Q: How does a small binder grip a patch where greasy side chains sit among charged and polar ones?

A: It has to cover the nonpolar surface while leaving polar groups with partners or water. Here the patch is a set of strands and loops on a XVIPCD domain-containing protein from Xanthomonadaceae, and the binder is a 78-residue minibinder. All structures and outcomes here are computed, not measured.

Q: The target sequence is: MPGREHPLFEQAMRGLDKLGPEAGGYRNDDEKERIAGALALSAQESTPPLKEIHDVVASKVNGNLFAVWTNPGNNMDMMHTNVDKAQAVNQPLPDSLARLDVAAQNNAQQQDQDQQQAQNRNASAARMA

The starting binder is: NLSSARRVKFSNSIVFDIFQFLKNYFPGQDVKDITDEQLEEVLNSGLFELFVKKLNKKFKLNYSEKDVEVFLLREFSQ

Predicted starting complex, target first:
């Protein structure tokens, strides 16, 4: 299935493996994959998006799971996103992976637009000088 | 029981990192305005445990989660 090789999905899967089935809220591999897909999608759709998932942790008091990005330049600087275990386990994996791919395409298009705007500004500055 | 917990005097660098963790957890909110309910959420989030592990690794220390929790509860009880 396309999208299973997406870095965020693989990183979420590793985080859920480390966390374990009790804290992670999964009873089997299918549920684990659905939760990993939901975490990866939530990370990609965050503002700003999480570029990587370094850890997955669970709330001690409710059903929240957190995907955590840690700044490689400052290990104390963390960003996070969350999903609810009960919702995540019922989120179909193909839907999550398809949406994850769409989000990646949109980010690439935005970078191209930003690069063009910088080039246009430089050309305008040269004309005014 | 806060009276039975070990009281730790944290360096200024450690205190700075503790408050930066709260700031990153509640972006767009002044740390001074964090409510008792929000503080309880942070202390039970799982991110707090991860933060304390990273704090200990950075400063080569072995503080417990309780040590940092006691500090935070005292700071916000005023």
């Amino acid at each position: 299935m396309p999208g299973r090789e997406h870095p965020l999905f693989e990183q979420a899967m590793r985080g859920l493996d480390k966390l374990g089935p009790e804290a992670g809220g999964y009873r089997n591999d299918d549920e684990k994959e659905r939760i990993a897909g939901a975490l990866a999608l939530s990370a990609q759709e965050s503002t700003p998006p999480l570029k990587e998932i370094h850890d997955v942790v669970a709330s001690k008091v409710n059903g929240n799971l957190f995907a955590v990005w840690t700044n490689p330049g400052n290990n104390m600087d963390m960003m996070h996103t969350n999903v609810d275990k009960a919702q995540a386990v019922n989120q179909p994996l193909p839907d999550s992976l398809a949406r994850l791919d769409v989000a990646a395409q949109n980010n690439a298009q935005q970078q191209d637009q930003d690069q063009q705007q910088a080039q246009n500004r430089n050309a305008s500055a040269a004309r005014m000088a | 029981n806060l009276s039975s917990a070990r009281r730790v005097k944290f360096s200024n660098s450690i205190v700075f990192d503790i408050f930066q963790f709260l700031k990153n957890y509640f972006p767009g909110q002044d740390v001074k305005d964090i409510t008792d309910e929000q503080l309880e959420e942070v202390l039970n989030s799982g991110l707090f445990e991860l933060f304390v592990k990273k704090l200990n690794k950075k400063f080569k220390l072995n503080y417990s989660e309780k040590d940092v929790e006691v500090f935070l509860l005292r700071e916000f009880s005023q």

Where do they meet?

A: The binder's helix 4 lays Leu47, Leu50, Phe51, Lys54, Leu55 and Lys58 across the target, from Val57 and Phe66 to Met76 and Met78. Helix 2 adds Phe21 against target Met78 and Tyr25 against target His80. This design is the first incumbent, the best so far, on which new mutations are made and judged.

Q: What does D17S/S45G do?

A: It is predicted to diminish binding. Binder Asp17 rests on target Met76 and Ser45 on target Phe66, whereas the smaller replacements only graze the target. Binder Leu47 also loses target Val57 and Phe66, so thinner packing is a plausible cause.

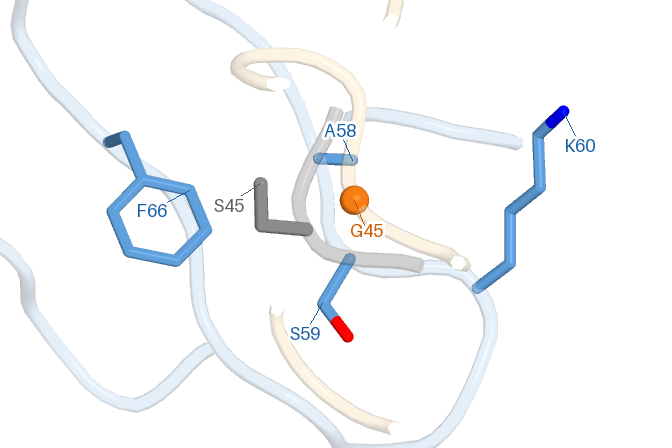
S45G near target Ala58, Ser59, Lys60 and Phe66, with the old side chain gray, the new one orange and target residues blue. Dashes in these pictures mark polar contacts in a single prediction; the text counts only contacts that most of the models share.

Q: And N44D/L50F?

A: That design comes out behind in the prediction. Binder Asp44 keeps target Val61 but lacks the backbone hydrogen bond Asn44 makes with target Lys60. Binder Phe50 trades target Val68 for Val57 while retaining Asp55 and Met78. Either mutation could be responsible.

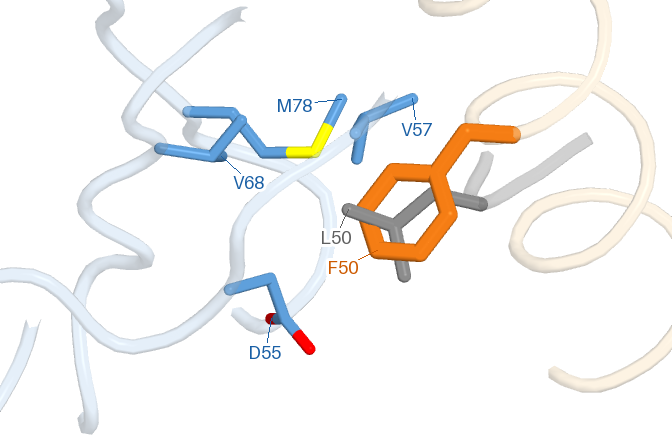
L50F with target Asp55, Val57, Val68 and Met78.

Q: Suppose the pair is L50F/K58R?

A: It is predicted to bind more weakly. Binder Arg58 stays on target Met76 and adds a hydrogen bond to Asn74, but Phe50 makes the same trade, and binder Asn44 loses its backbone bond to target Lys60. The rigid ring may shift how the helix sits.

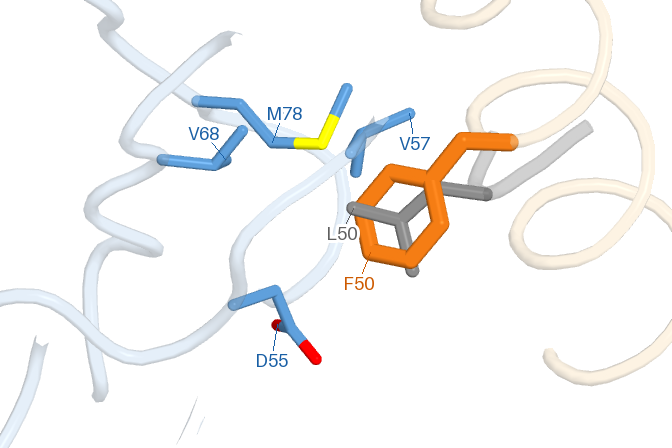
L50F beside target Asp55, Val57, Val68 and Met78.

Q: How about Y25S/L50I?

A: The prediction puts it behind. Binder Ser25 hardly reaches target His80, which the tyrosine covers. Ile50 also swaps target Val68 for Val57, and binder Leu47 slips off target Val57 and Phe66. New hydrogen bonds elsewhere apparently fail to compensate.

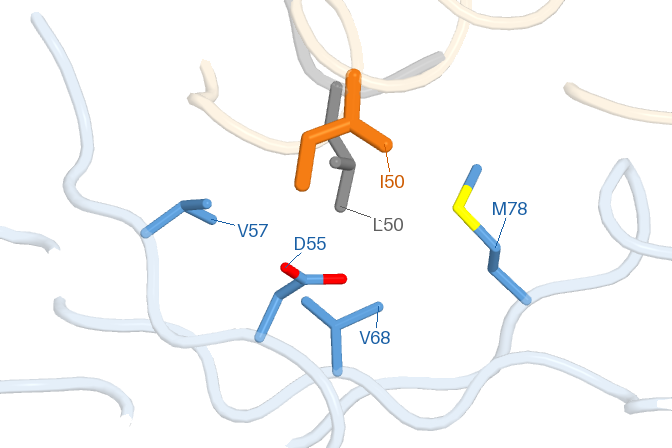
L50I among target Asp55, Val57, Val68 and Met78.

Q: What happens with L50Y/K54R?

A: It comes out far behind in the prediction. The binder has no reliably modelled placement, so there are no new contacts to compare. Both side chains grow, one helical turn apart where their predecessors share target Met78, so crowding is possible but unproven.

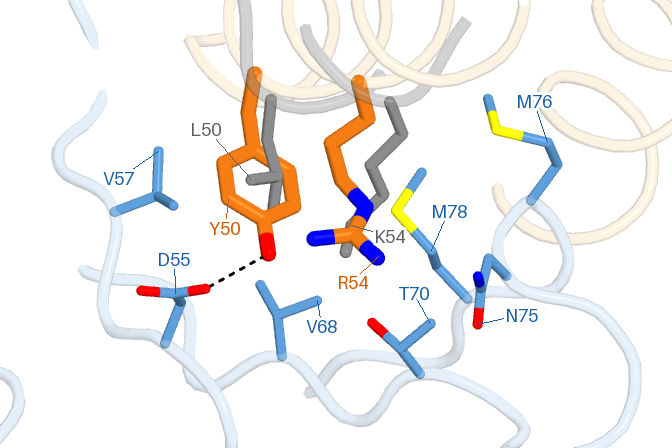
L50Y/K54R with target Asp55, Val57, Val68, Thr70, Asn75, Met76 and Met78.

Q: What of F21M/Y25W?

A: This pair is predicted to diminish binding. Binder Met21 gives up the phenylalanine's contact with target Met78, while the larger Trp25 spans Met78 and His80. Binder Leu47 loses target Val68. These contacts do not single out a cause.

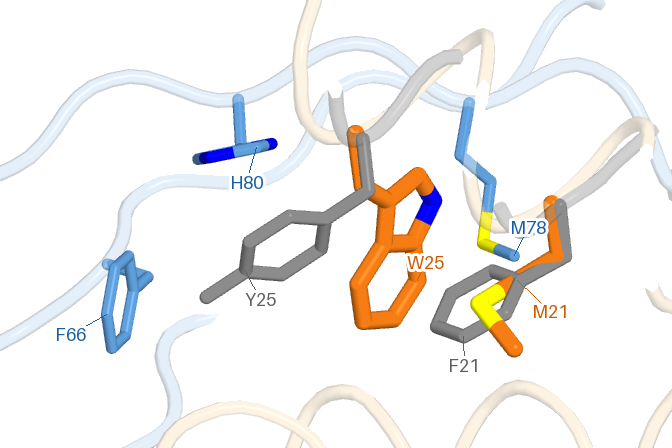
F21M/Y25W with target Phe66, Met78 and His80.

Q: How does L47F/L50F fare?

A: It is predicted to bind more weakly. Binder Phe47 leaves target Val57 and Phe66 and picks up Met78, while Phe50 loses target Val68. Aromatic rings offer more surface than leucines, but this stretch of strands may not suit their flat shape.

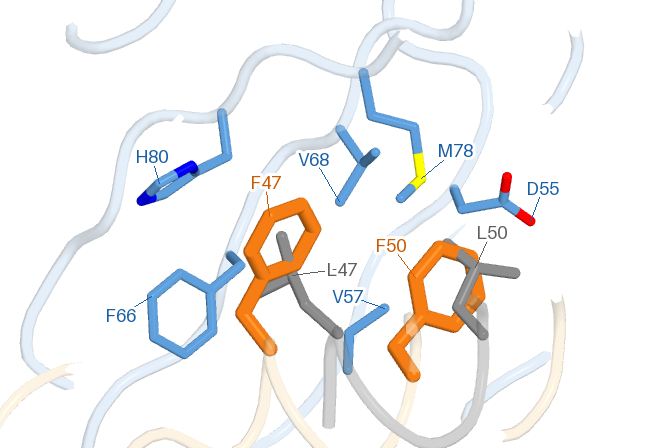
L47F/L50F against target Asp55, Val57, Phe66, Val68, Met78 and His80.

Q: And Q20R/L47I?

A: It comes out ahead in the prediction and becomes the incumbent. Binder Gln20 has no stable contact, whereas Arg20 brushes target Asn74, Met76 and Asp77, bringing positive charge near an acid. Ile47 keeps target Phe66 and His80 but loses Val57 and Val68, and binder Asn44 gains a backbone hydrogen bond to target Ser59. Charge or fit could explain the gain; the two mutations are not separated.

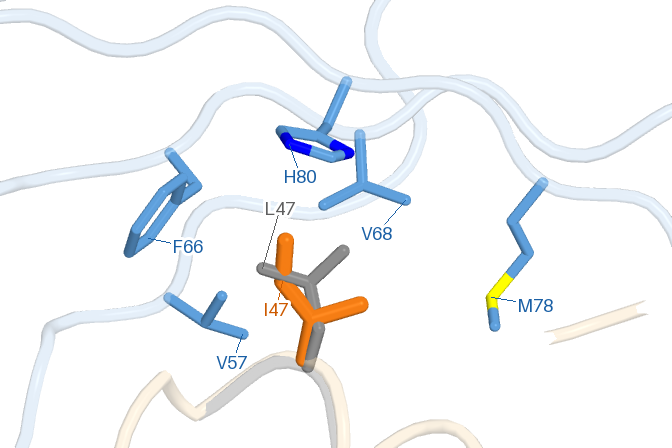
L47I with target Val57, Phe66, Val68, Met78 and His80.

Q: On that background, what does Y25L/L50F do?

A: It is predicted to diminish binding sharply. The binder adopts a different pose, in which neither new residue holds on to the target. Binder Tyr25 on target His80 and Leu50 on the strands may together help set the original orientation.

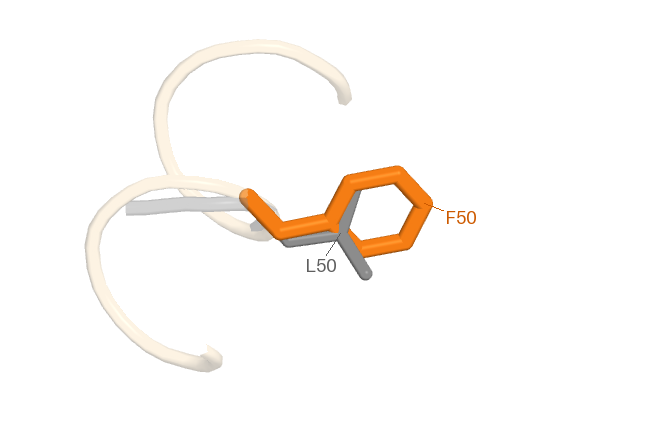
L50F, with the old binder laid onto the new pose and no target residue close enough to draw.

Q: What about F21I/N44F?

A: It falls behind in the prediction. Binder Ile21 loses target Met78. Phe44 preserves the backbone bond to target Lys60 and the packing on Val61, but the bond to Ser59 goes. The added ring finds no new partner, so it may simply expose greasy surface.

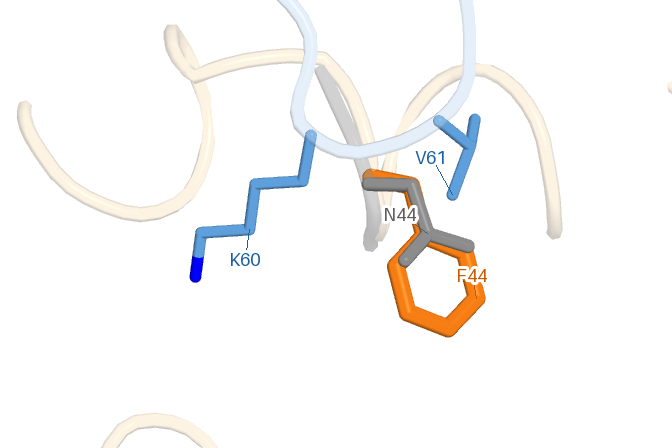
N44F next to target Lys60 and Val61.

Q: What comes of K54R/N62D?

A: Predicted binding is essentially unchanged, and the incumbent stays. Binder Lys54 lies on target Met76 and Met78; Arg54 instead forms a salt bridge with Asp55 and hydrogen bonds to Thr70 and the Asn75 backbone. Its broad guanidinium group can serve several partners at once. Binder Asp62 makes no lasting contact. Lost contacts, including binder Leu50 on target Val68, may offset the gains.

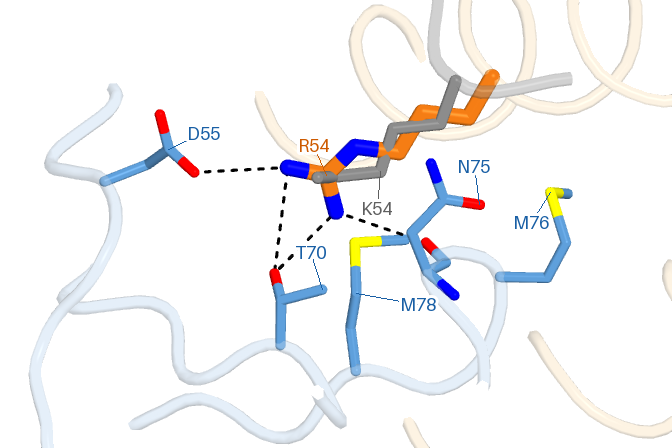
K54R with target Asp55, Thr70, Asn75, Met76 and Met78.

Q: And F16Y/K54R?

A: The prediction is again about level. Binder Arg54 builds the same polar network and this time keeps target Met76, while position 16 stays off the target with either ring. Binder Arg20 forms a salt bridge with target Asp77, yet the incumbent is not displaced.

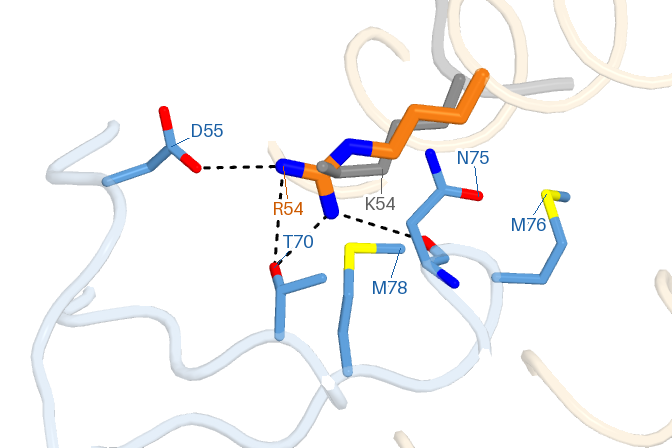
K54R beside target Asp55, Thr70, Asn75, Met76 and Met78.

Q: How does K23R/K54R compare?

A: It roughly ties with the incumbent in the prediction and is not kept. Binder residue 23 has no persistent contact before or after, and Arg54 repeats its network. Binder Gly46 gains a backbone bond with target Ala58 as Asn44 loses its bond to target Ser59, perhaps an even exchange.

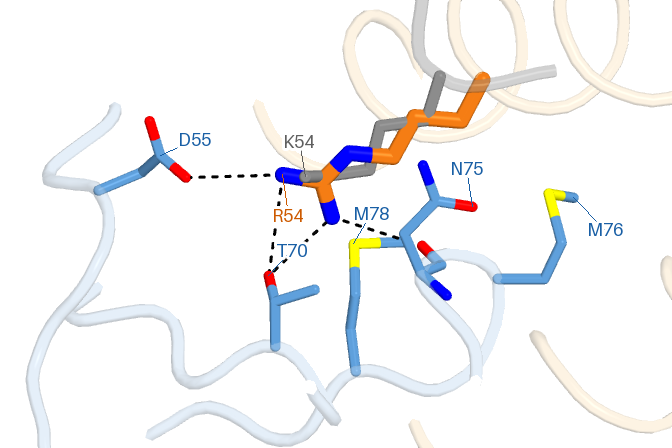
K54R among target Asp55, Thr70, Asn75, Met76 and Met78.

Q: What does F16W/E65Q change?

A: Predicted binding barely moves, so the incumbent stands. Binder Trp16 remains out of contact, and neutral Gln65 only skims target Lys60, where Glu65 forms a salt bridge. That bridge seems dispensable here, as charge pairs open to water often are.

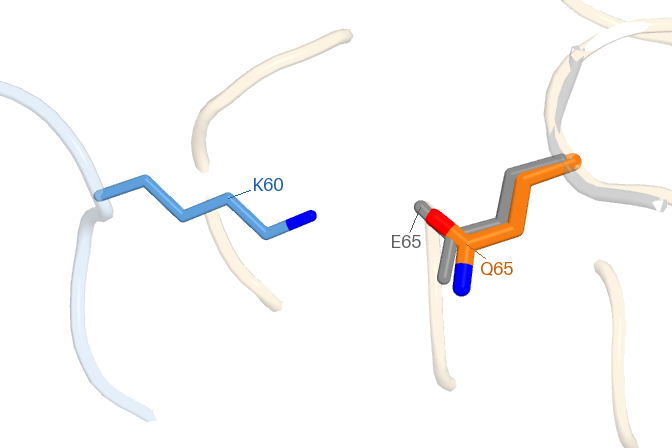
E65Q with target Lys60.

Q: And K54R/L72M?

A: It is predicted to boost binding and becomes the incumbent. Binder Arg54 again engages target Asp55, Thr70 and Asn75; Gly46 bonds to target Ala58, and Ile47 gains target Met78. Binder residue 72, in helix 5, has no stable contact as leucine or methionine. Since similar contacts appear in the level designs, they do not explain the gain, though Met72 might act indirectly.

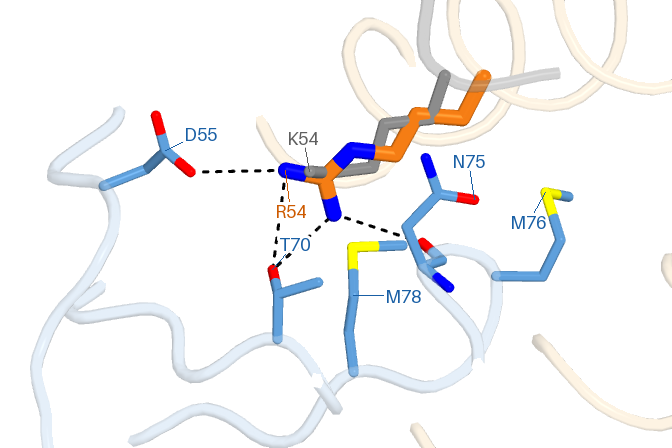
K54R facing target Asp55, Thr70, Asn75, Met76 and Met78.

Q: What follows from Y25D/E65D?

A: The design is predicted to bind much more weakly. Binder Asp25 still touches target His80 and even hydrogen bonds to it, but replaces a broad ring with a small charge that is costly to strip of water. The shorter Asp65 loses target Lys60. Because giving up that bridge is tolerated in F16W/E65Q, position 25 is the likelier cause.

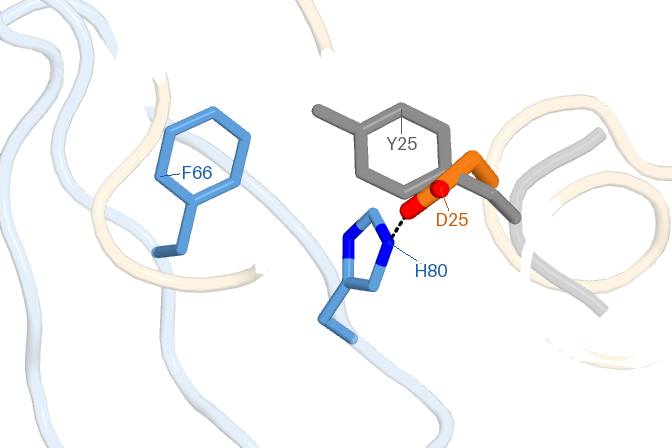
Y25D near target Phe66 and His80.

Q: How about F21Q/L55I?

A: It lands far behind in the prediction. Binder Gln21 stays against target Met78 and adds hydrogen bonds to the Met76 and Met78 backbone. Ile55 retains target Met76, while binder Ile47 loses target Met78. The contacts hardly account for such a drop; a polar amide in a greasy spot, or a beta-branched residue in helix 4, might unsettle the binder.

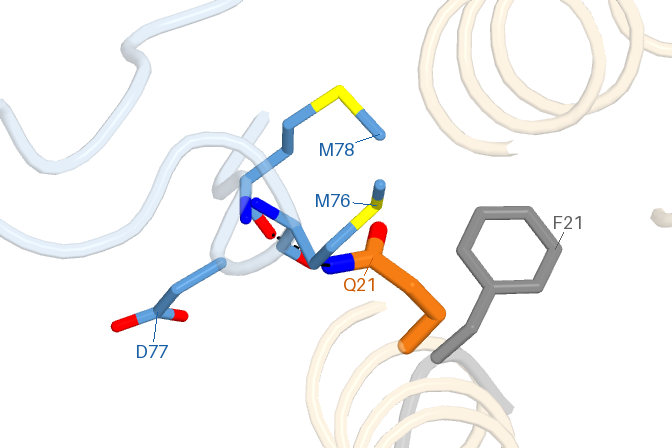
F21Q with target Met76, Asp77 and Met78.

Q: And F16A/F21L?

A: It is predicted to bind more tightly and becomes the incumbent. Binder Ala16 remains off the target, and Leu21 gives up target Met78. Binder Asn24 gains a hydrogen bond to the target's Met78 backbone and packs on Met79, while Tyr25 gains target Phe66; Ile47 loses target Val68 and Met78. Helix 2 may settle differently, but designs with methionine or isoleucine at 21 fall behind, so shedding the ring is no sufficient explanation.

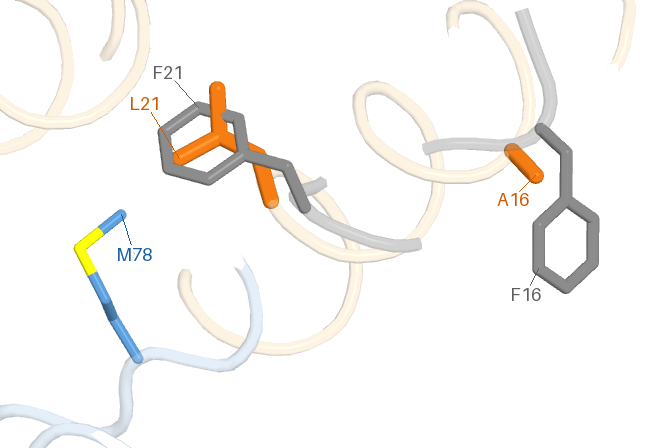
F16A/F21L with target Met78.

Q: Which design is best overall?

A: That one, carrying F16A/Q20R/F21L/L47I/K54R/L72M. It comes out far ahead of the start in the prediction, with a confidently modelled interface.

Its sequence is: NLSSARRVKFSNSIVADIFRLLKNYFPGQDVKDITDEQLEEVLNSGIFELFVKRLNKKFKLNYSEKDVEVFMLREFSQ

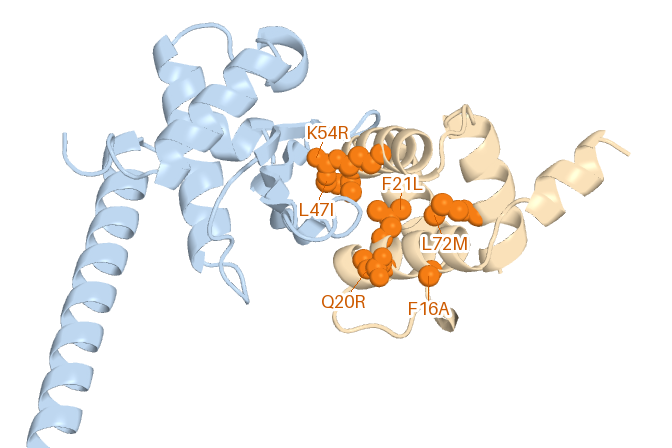
The final complex, target pale blue and binder pale orange, with side chains that differ from the start as orange spheres.

Q: So what does this target want from a binder?

A: The predictions favor a nonpolar center of moderate size: binder Ile47 on target Val57, Phe66 and His80, Leu50 on Asp55 and Met78, and Phe51 and Leu55 covering Met76. They favor keeping binder Tyr25 over target Phe66 and His80, with nonpolar leucine at 21.

Around that center, the best design has polar partners: binder Arg54 for target Asp55, Thr70 and Asn75, Arg20 and Asn24 near target Asp77, and backbone bonds from binder Asn44 and Gly46 to target Lys60 and Ala58. Arg54 does not guarantee a predicted gain, and the Glu65 salt bridge looks optional.

The predictions disfavor aromatic rings at binder 47 and 50, and every tested replacement of Leu50 or Tyr25. Because mutations come in pairs, these are patterns rather than isolated effects. They also caution against swapping a nonpolar side chain at 21 or 25 for a polar one just to gain a hydrogen bond.